The binder covered a surface of a DHHW family protein from Bacillota made up of a largely hydrophobic β-strand and the helices and loops beside it. All structures and binding effects described here were computed, and none was measured in an experiment.

Target sequence: MSFFLRRMSIYYKTDHHWTSKGAFYAYKRLGESMGFYPHGNDYFDIKEVTDSFYGSLYSKGRFRNIKGDSIELYIPKKSENCTVEYYDEKKISNSLYNMESLKEKDKYTVFLNGNHSLLKINTDISNSKKLLIIKDSYANSLVPFLTGHYNEIYMIDLRYFNEDLSKFIKENNIDDTLILYNVKTFFEDNSIEKISW

Starting minibinder, 77 residues: MSESDKIKVLIVIYLIYKDENGEEREKLVELLGDFETLEEFEEAIDELYEKYPEVKGVPLQAVINGFRQVQEMLKER

Here is the predicted structure of the unmutated complex.
Amino acid sequence: MSFFLRRMSIYYKTDHHWTSKGAFYAYKRLGESMGFYPHGNDYFDIKEVTDSFYGSLYSKGRFRNIKGDSIELYIPKKSENCTVEYYDEKKISNSLYNMESLKEKDKYTVFLNGNHSLLKINTDISNSKKLLIIKDSYANSLVPFLTGHYNEIYMIDLRYFNEDLSKFIKENNIDDTLILYNVKTFFEDNSIEKISW
Amino acid sequence: MSESDKIKVLIVIYLIYKDENGEEREKLVELLGDFETLEEFEEAIDELYEKYPEVKGVPLQAVINGFRQVQEMLKER
């Protein structure tokens, strides 16, 4: 007897990341812990932006005969303005999403242009609350939900962190800190594959 | 003592493995909590391993190192 379980389409079939629906469920759990009231489903328009995502789990022989995954974006129905400063690239964007990534292989980089050593998101939320996230790539699809609750969000990916950023963070008076990581594993021969960080 | 001195942690483990019958299984394990010290965080990891023995082989050292680094950055505020 063969069983498989996808928890309500929470994970992509071809990629190890959670879907935007998976990130939305995690966002709602974080709201209770972090002290904000999360928005419900009716706050967002859900937009499918591709149906041809073939991610990190896609390989010959394992997923050859399946359709690609769909990537969905949860867009607030009310206009919300954000800027994203990418410190490692010395660039500023007015969008959380890099839509050009959808023309490439690694379509998951639609979220925040992928992984950067440090980025800062400025929002139009007036509460003056500042969040620091220490993360891997899982946070990239979750953080768009958090921009409705924080005035400033800093994201640090320690894999690319090779400078002392404490001076920068110290000067910004962080209110909340979140450590968000995914530890990916997949089977080979009944063993759990270790992830190197 | 302020609640803001605590570090919030979310760890998600997505495990794909074969059971004793050779059948592929998927499991989601998560840790969500607030911690003031590395010792408290490491104790929570130990409890996670006790509750979910199937994830004991998952190395969380990178997350532990991240926690330590965050503590250091916050102390320098």

In the starting model, the binder's first strand paired with the target strand through backbone hydrogen bonds, running from target T177 to F187. Its second strand lay against target Y11, R29 and S33, and its second helix covered target I179 and Y181. Each trial made substitutions in the binder, starting from the best design so far, and only improvements were carried forward.

## Trial 1: L10I

L10I came out behind the starting design in the prediction. On the first strand, L10 had packed against target L30 and L180 while its backbone paired with target I179 and Y181. The variant could not be placed confidently, so its contacts were unknown. Isoleucine branches closer to the backbone than leucine and may have fitted this site less well.

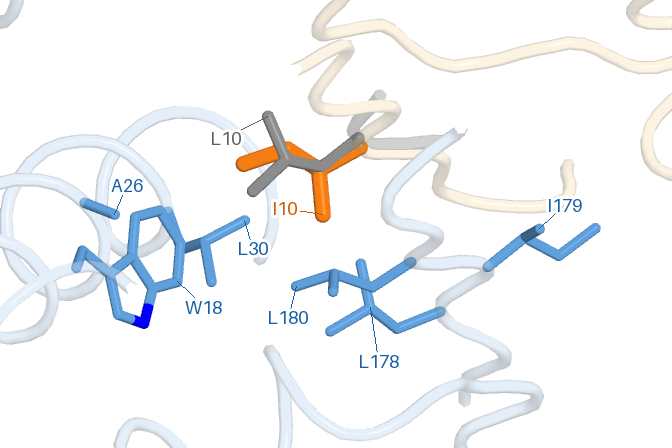
L10I near target L30 and L180, with the old side chain in gray, the new one in orange and target residues in blue. In every panel, a dashed line is a polar contact in that particular model; the text goes by what most predictions agree on, which may be fewer bonds.

## Trial 2: R25W and V63L

Together, R25W and V63L were predicted to diminish binding. R25, on the second strand, had made no lasting target contact, whereas V63, on the second helix, had rested on target Y181. No reliable binding mode emerged, leaving it unclear which substitution was responsible.

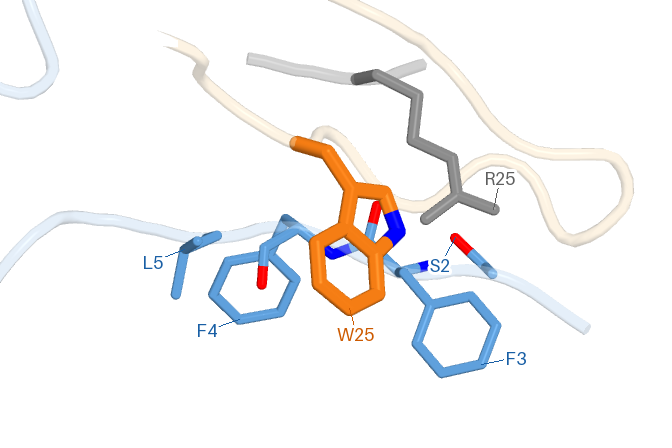
R25W superimposed on the earlier design's pose, near target S2, F3, F4 and L5.

## Trial 3: F67M and V70Y

The combination of F67M and V70Y was computed to be strongly unfavorable. Both helix residues had touched target I179, with V70 also reaching target I134 and T177. Removing one aromatic ring and adding another a turn away may have disrupted that packing, but the variant's placement was too uncertain to tell.

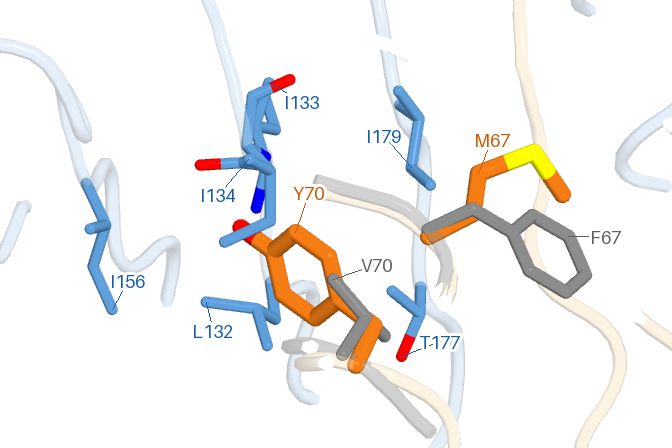
V70Y and F67M superimposed on the earlier design's pose, near target I134, T177 and I179.

## Trial 4: G66A

G66A was predicted to boost binding greatly. G66, on the second helix, had only grazed target L158 and I179, whereas alanine packed against target Y181. Elsewhere, binder K8 gained a hydrogen bond to target S33, and binder R77 lost its packing with target K170. The added methyl group probably filled a small gap, and alanine may also have steadied the helix. This variant became the best design so far.

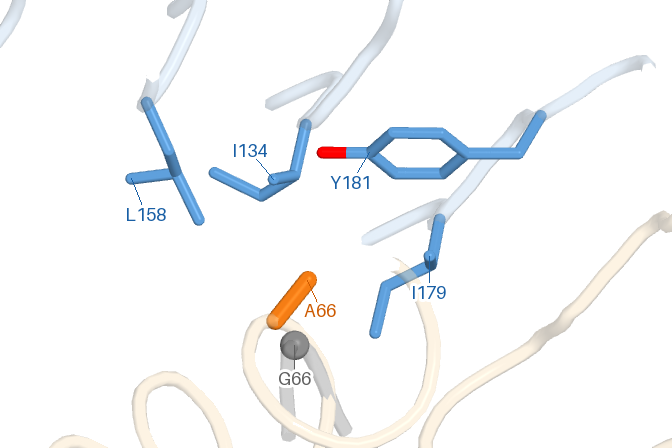
G66A beside target I134, L158, I179 and Y181.

## Trial 5: V12L and V63I

V12L with V63I was predicted to be harmless but brought no gain. On the first strand, L12 preserved valine's backbone pairing and its contact with target W18, although not that with target N182. I63 still leaned on target Y181, while binder L28 parted from target Y11. These slightly larger aliphatic side chains found no new partners, consistent with the unchanged result.

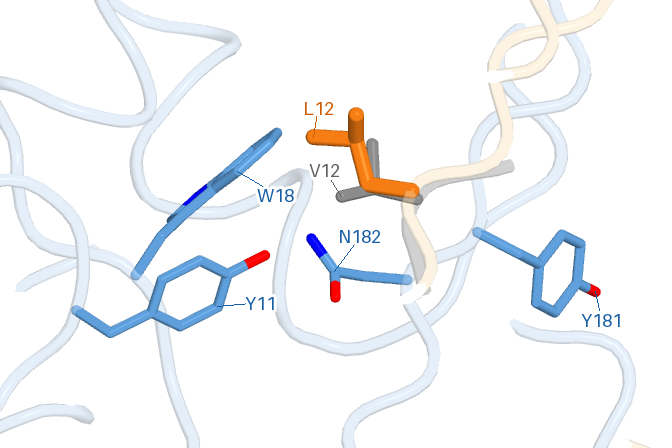
V12L among target Y11, W18, Y181 and N182.

## Trial 6: L10A and V58T

Introducing L10A and V58T was expected to reduce affinity. A10 retained the backbone hydrogen bonds but no longer reached target L30 or L180. In the binder's loop, T58 stayed against target V183, joined by its neighbors P59 and L60, while binder K8 lost a hydrogen bond to target S33. The missing leucine packing seemed the likeliest cause, although L10A was not tested alone.

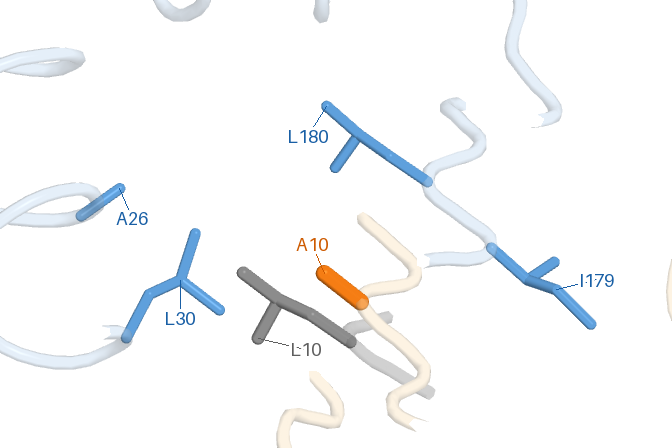
L10A beside target A26, L30, I179 and L180.

## Trial 7: L10I and V12F

The variant carrying L10I and V12F came out far behind in the prediction. I10 touched target L178 as well as L30 and L180, and F12 kept target W18 while exchanging target N182 for A26. Backbone pairing persisted, but the binder shifted on the target, so the new contacts may have reflected a poorer overall fit. L10I had already fared poorly alone, and the phenylalanine's share remained unresolved.

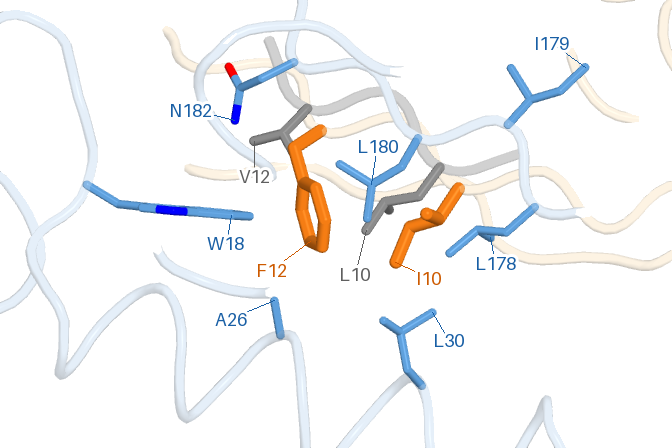
L10I and V12F with target W18, A26, L30, L178 and L180.

## Trial 8: V58A and V63P

V58A and V63P were jointly computed to be favorable. The smaller A58 largely withdrew from target V183, which binder P59 now contacted. P63 remained on target Y181 and was joined there by binder A62. Binder L28 gained target I10, whereas binder V9 and V70 lost target I179 and I134, respectively, and binder K8 gave up a hydrogen bond to target S33.

Proline restricts the backbone and is often tolerated near the start of a helix, so the pair may have settled the loop and helix more snugly. Both substitutions were carried forward.

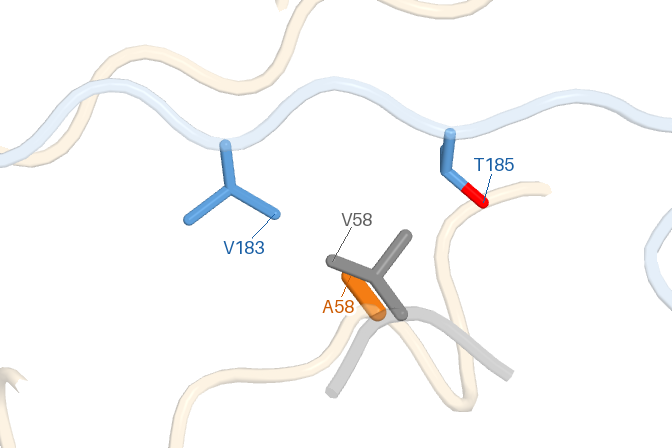
V58A next to target V183 and T185.

## Trial 9: Y14D and L15V

Y14D combined with L15V was expected to enhance affinity. On the first strand, Y14 had packed against target Y11 and K184. Aspartate instead formed a salt bridge with that lysine and kept the backbone pairing, while V15 touched target T185 and F187 as leucine had.

Binder K8 and R77 gained hydrogen bonds to target S33 and the I174 backbone, respectively, and binder I13 met target V183. Binder L28 and L32 lost target I10 and S33. Charge pairing was a plausible explanation, although the two substitutions were not separated. Both entered the best design so far.

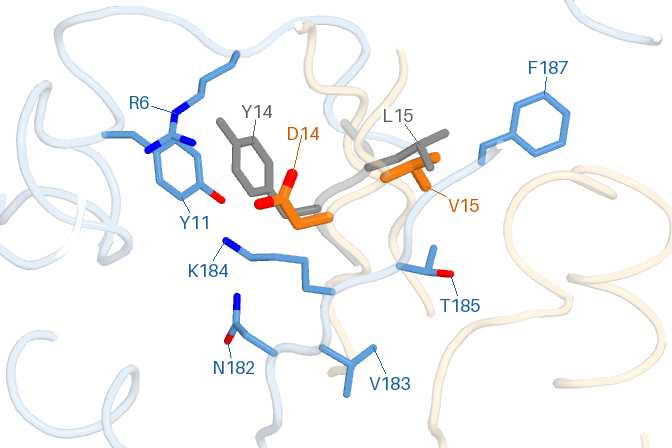
Y14D and L15V with target Y11, K184, T185 and F187.

## Trial 10: V12M and V70W

The pair V12M and V70W came out about level in the prediction. V12 had by now contributed only backbone hydrogen bonds, and the longer, flexible methionine added packing against target W18 and Y25. W70 merely brushed target I169 and T177, losing valine's closer contact with the latter. The binder shifted, and its R77 lost the bond to target I174. Gains and losses may have cancelled.

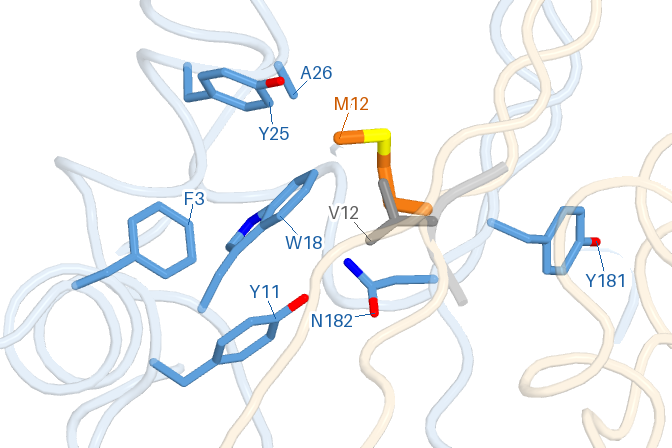
V12M among target W18, Y25, Y181 and N182.

## Trial 11: E26D and L74K

E26D and L74K were computed to be neutral as a pair. On the second strand, the shorter D26 lost glutamate's salt bridge to target R6. Helix position 74 had no persistent target contact before or after. Binder Y17 gained packing with target E193, but binder D19 also approached that like charge. The R6 salt bridge appeared dispensable in this setting.

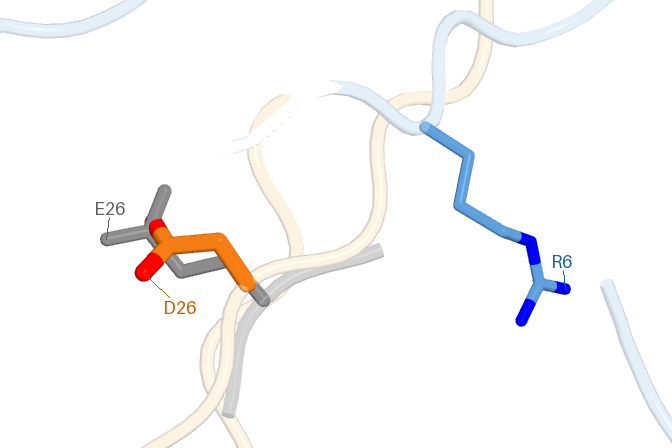
E26D beside target R6.

## Trial 12: E24W and P63H

E24W together with P63H was predicted to be very harmful. Position 24, on the second strand, made only glancing contacts with either side chain. H63 stayed against target Y181 and added a hydrogen bond to its backbone. Further packing appeared along the binder's strands, although its K8 lost a hydrogen bond to target S33. These contacts did not explain so large a decline, which may have involved losing proline's rigidity or burying a polar ring.

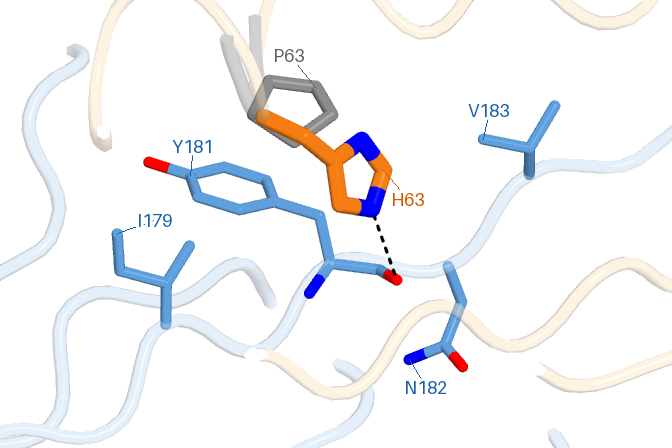
P63H with target I179, Y181, N182 and V183.

## Trial 13: E76D

E76D was expected to leave affinity essentially unchanged. E76, at the end of the second helix, had hydrogen-bonded to target S166, which the shorter aspartate scarcely reached. This peripheral bond probably contributed little.

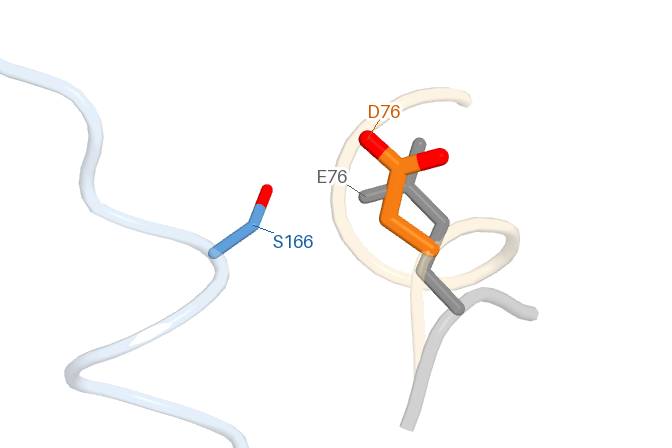
E76D next to target S166.

## Trial 14: P63N and M73W

P63N plus M73W was predicted to diminish binding sharply. On the second helix, P63 had rested against target Y181, and M73 against target L165 and S166. The variant had no dependable placement. A polar amide beside the tyrosine, or a bulky indole in place of flexible methionine, could each have been responsible.

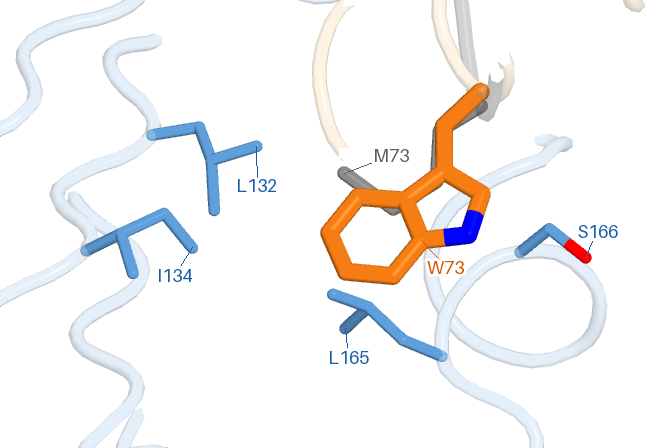
M73W superimposed on the earlier design's pose, near target L132, I134, L165 and S166.

## Trial 15: R77Y

R77Y was predicted to be neither helpful nor harmful. The binder's terminal arginine had hydrogen-bonded to the backbone of target I174, whereas tyrosine only skimmed target K170. As with the neighboring position, the polar contact seemed to matter little.

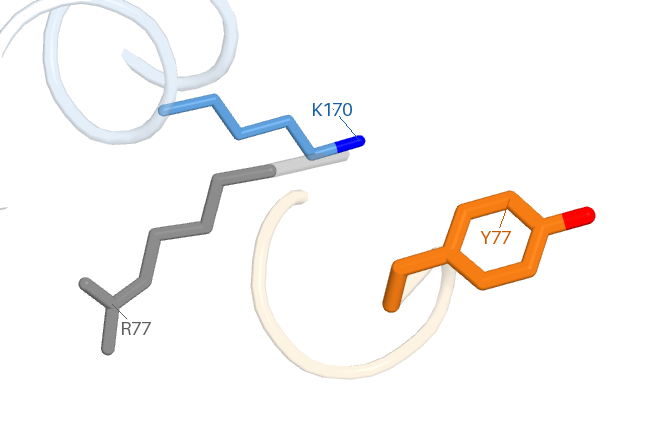
R77Y near target K170, with the old binder superimposed on the new pose.

## The resulting design

The best design overall was that of trial 9, carrying Y14D, L15V, V58A, V63P and G66A. It came out far ahead of the starting design in the prediction, with a confidently modelled interface.

Final sequence: MSESDKIKVLIVIDVIYKDENGEEREKLVELLGDFETLEEFEEAIDELYEKYPEVKGAPLQAPINAFRQVQEMLKER

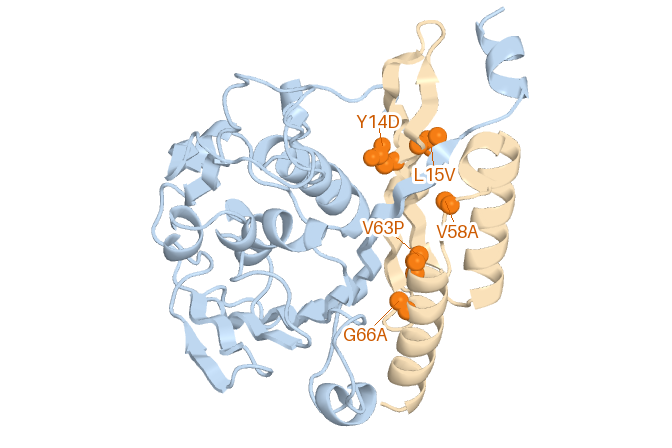
The whole final complex, with the target in pale blue, the binder in pale orange and side chains that differ from the start as orange spheres.

The predictions favored a binder whose residues 8 to 16 paired along target T177 to F187, with leucine at position 10 against target L30 and L180. Aspartate at 14, facing target K184, was favored in combination with valine at 15. On the second helix, compact nonpolar side chains suited target Y181: alanine at 66 gave the only gain traceable to a single substitution, and proline at 63 helped when accompanied by alanine at loop position 58. Polar contacts from binder positions 26, 76 and 77 appeared optional.

The predictions argued against isoleucine at binder position 10 and, less certainly because they came from paired substitutions, against alanine at 10, phenylalanine at 12, and leucine, histidine or asparagine at 63. Large aromatic residues at binder positions 70 and 73 appeared only in variants predicted to bind about the same or much worse.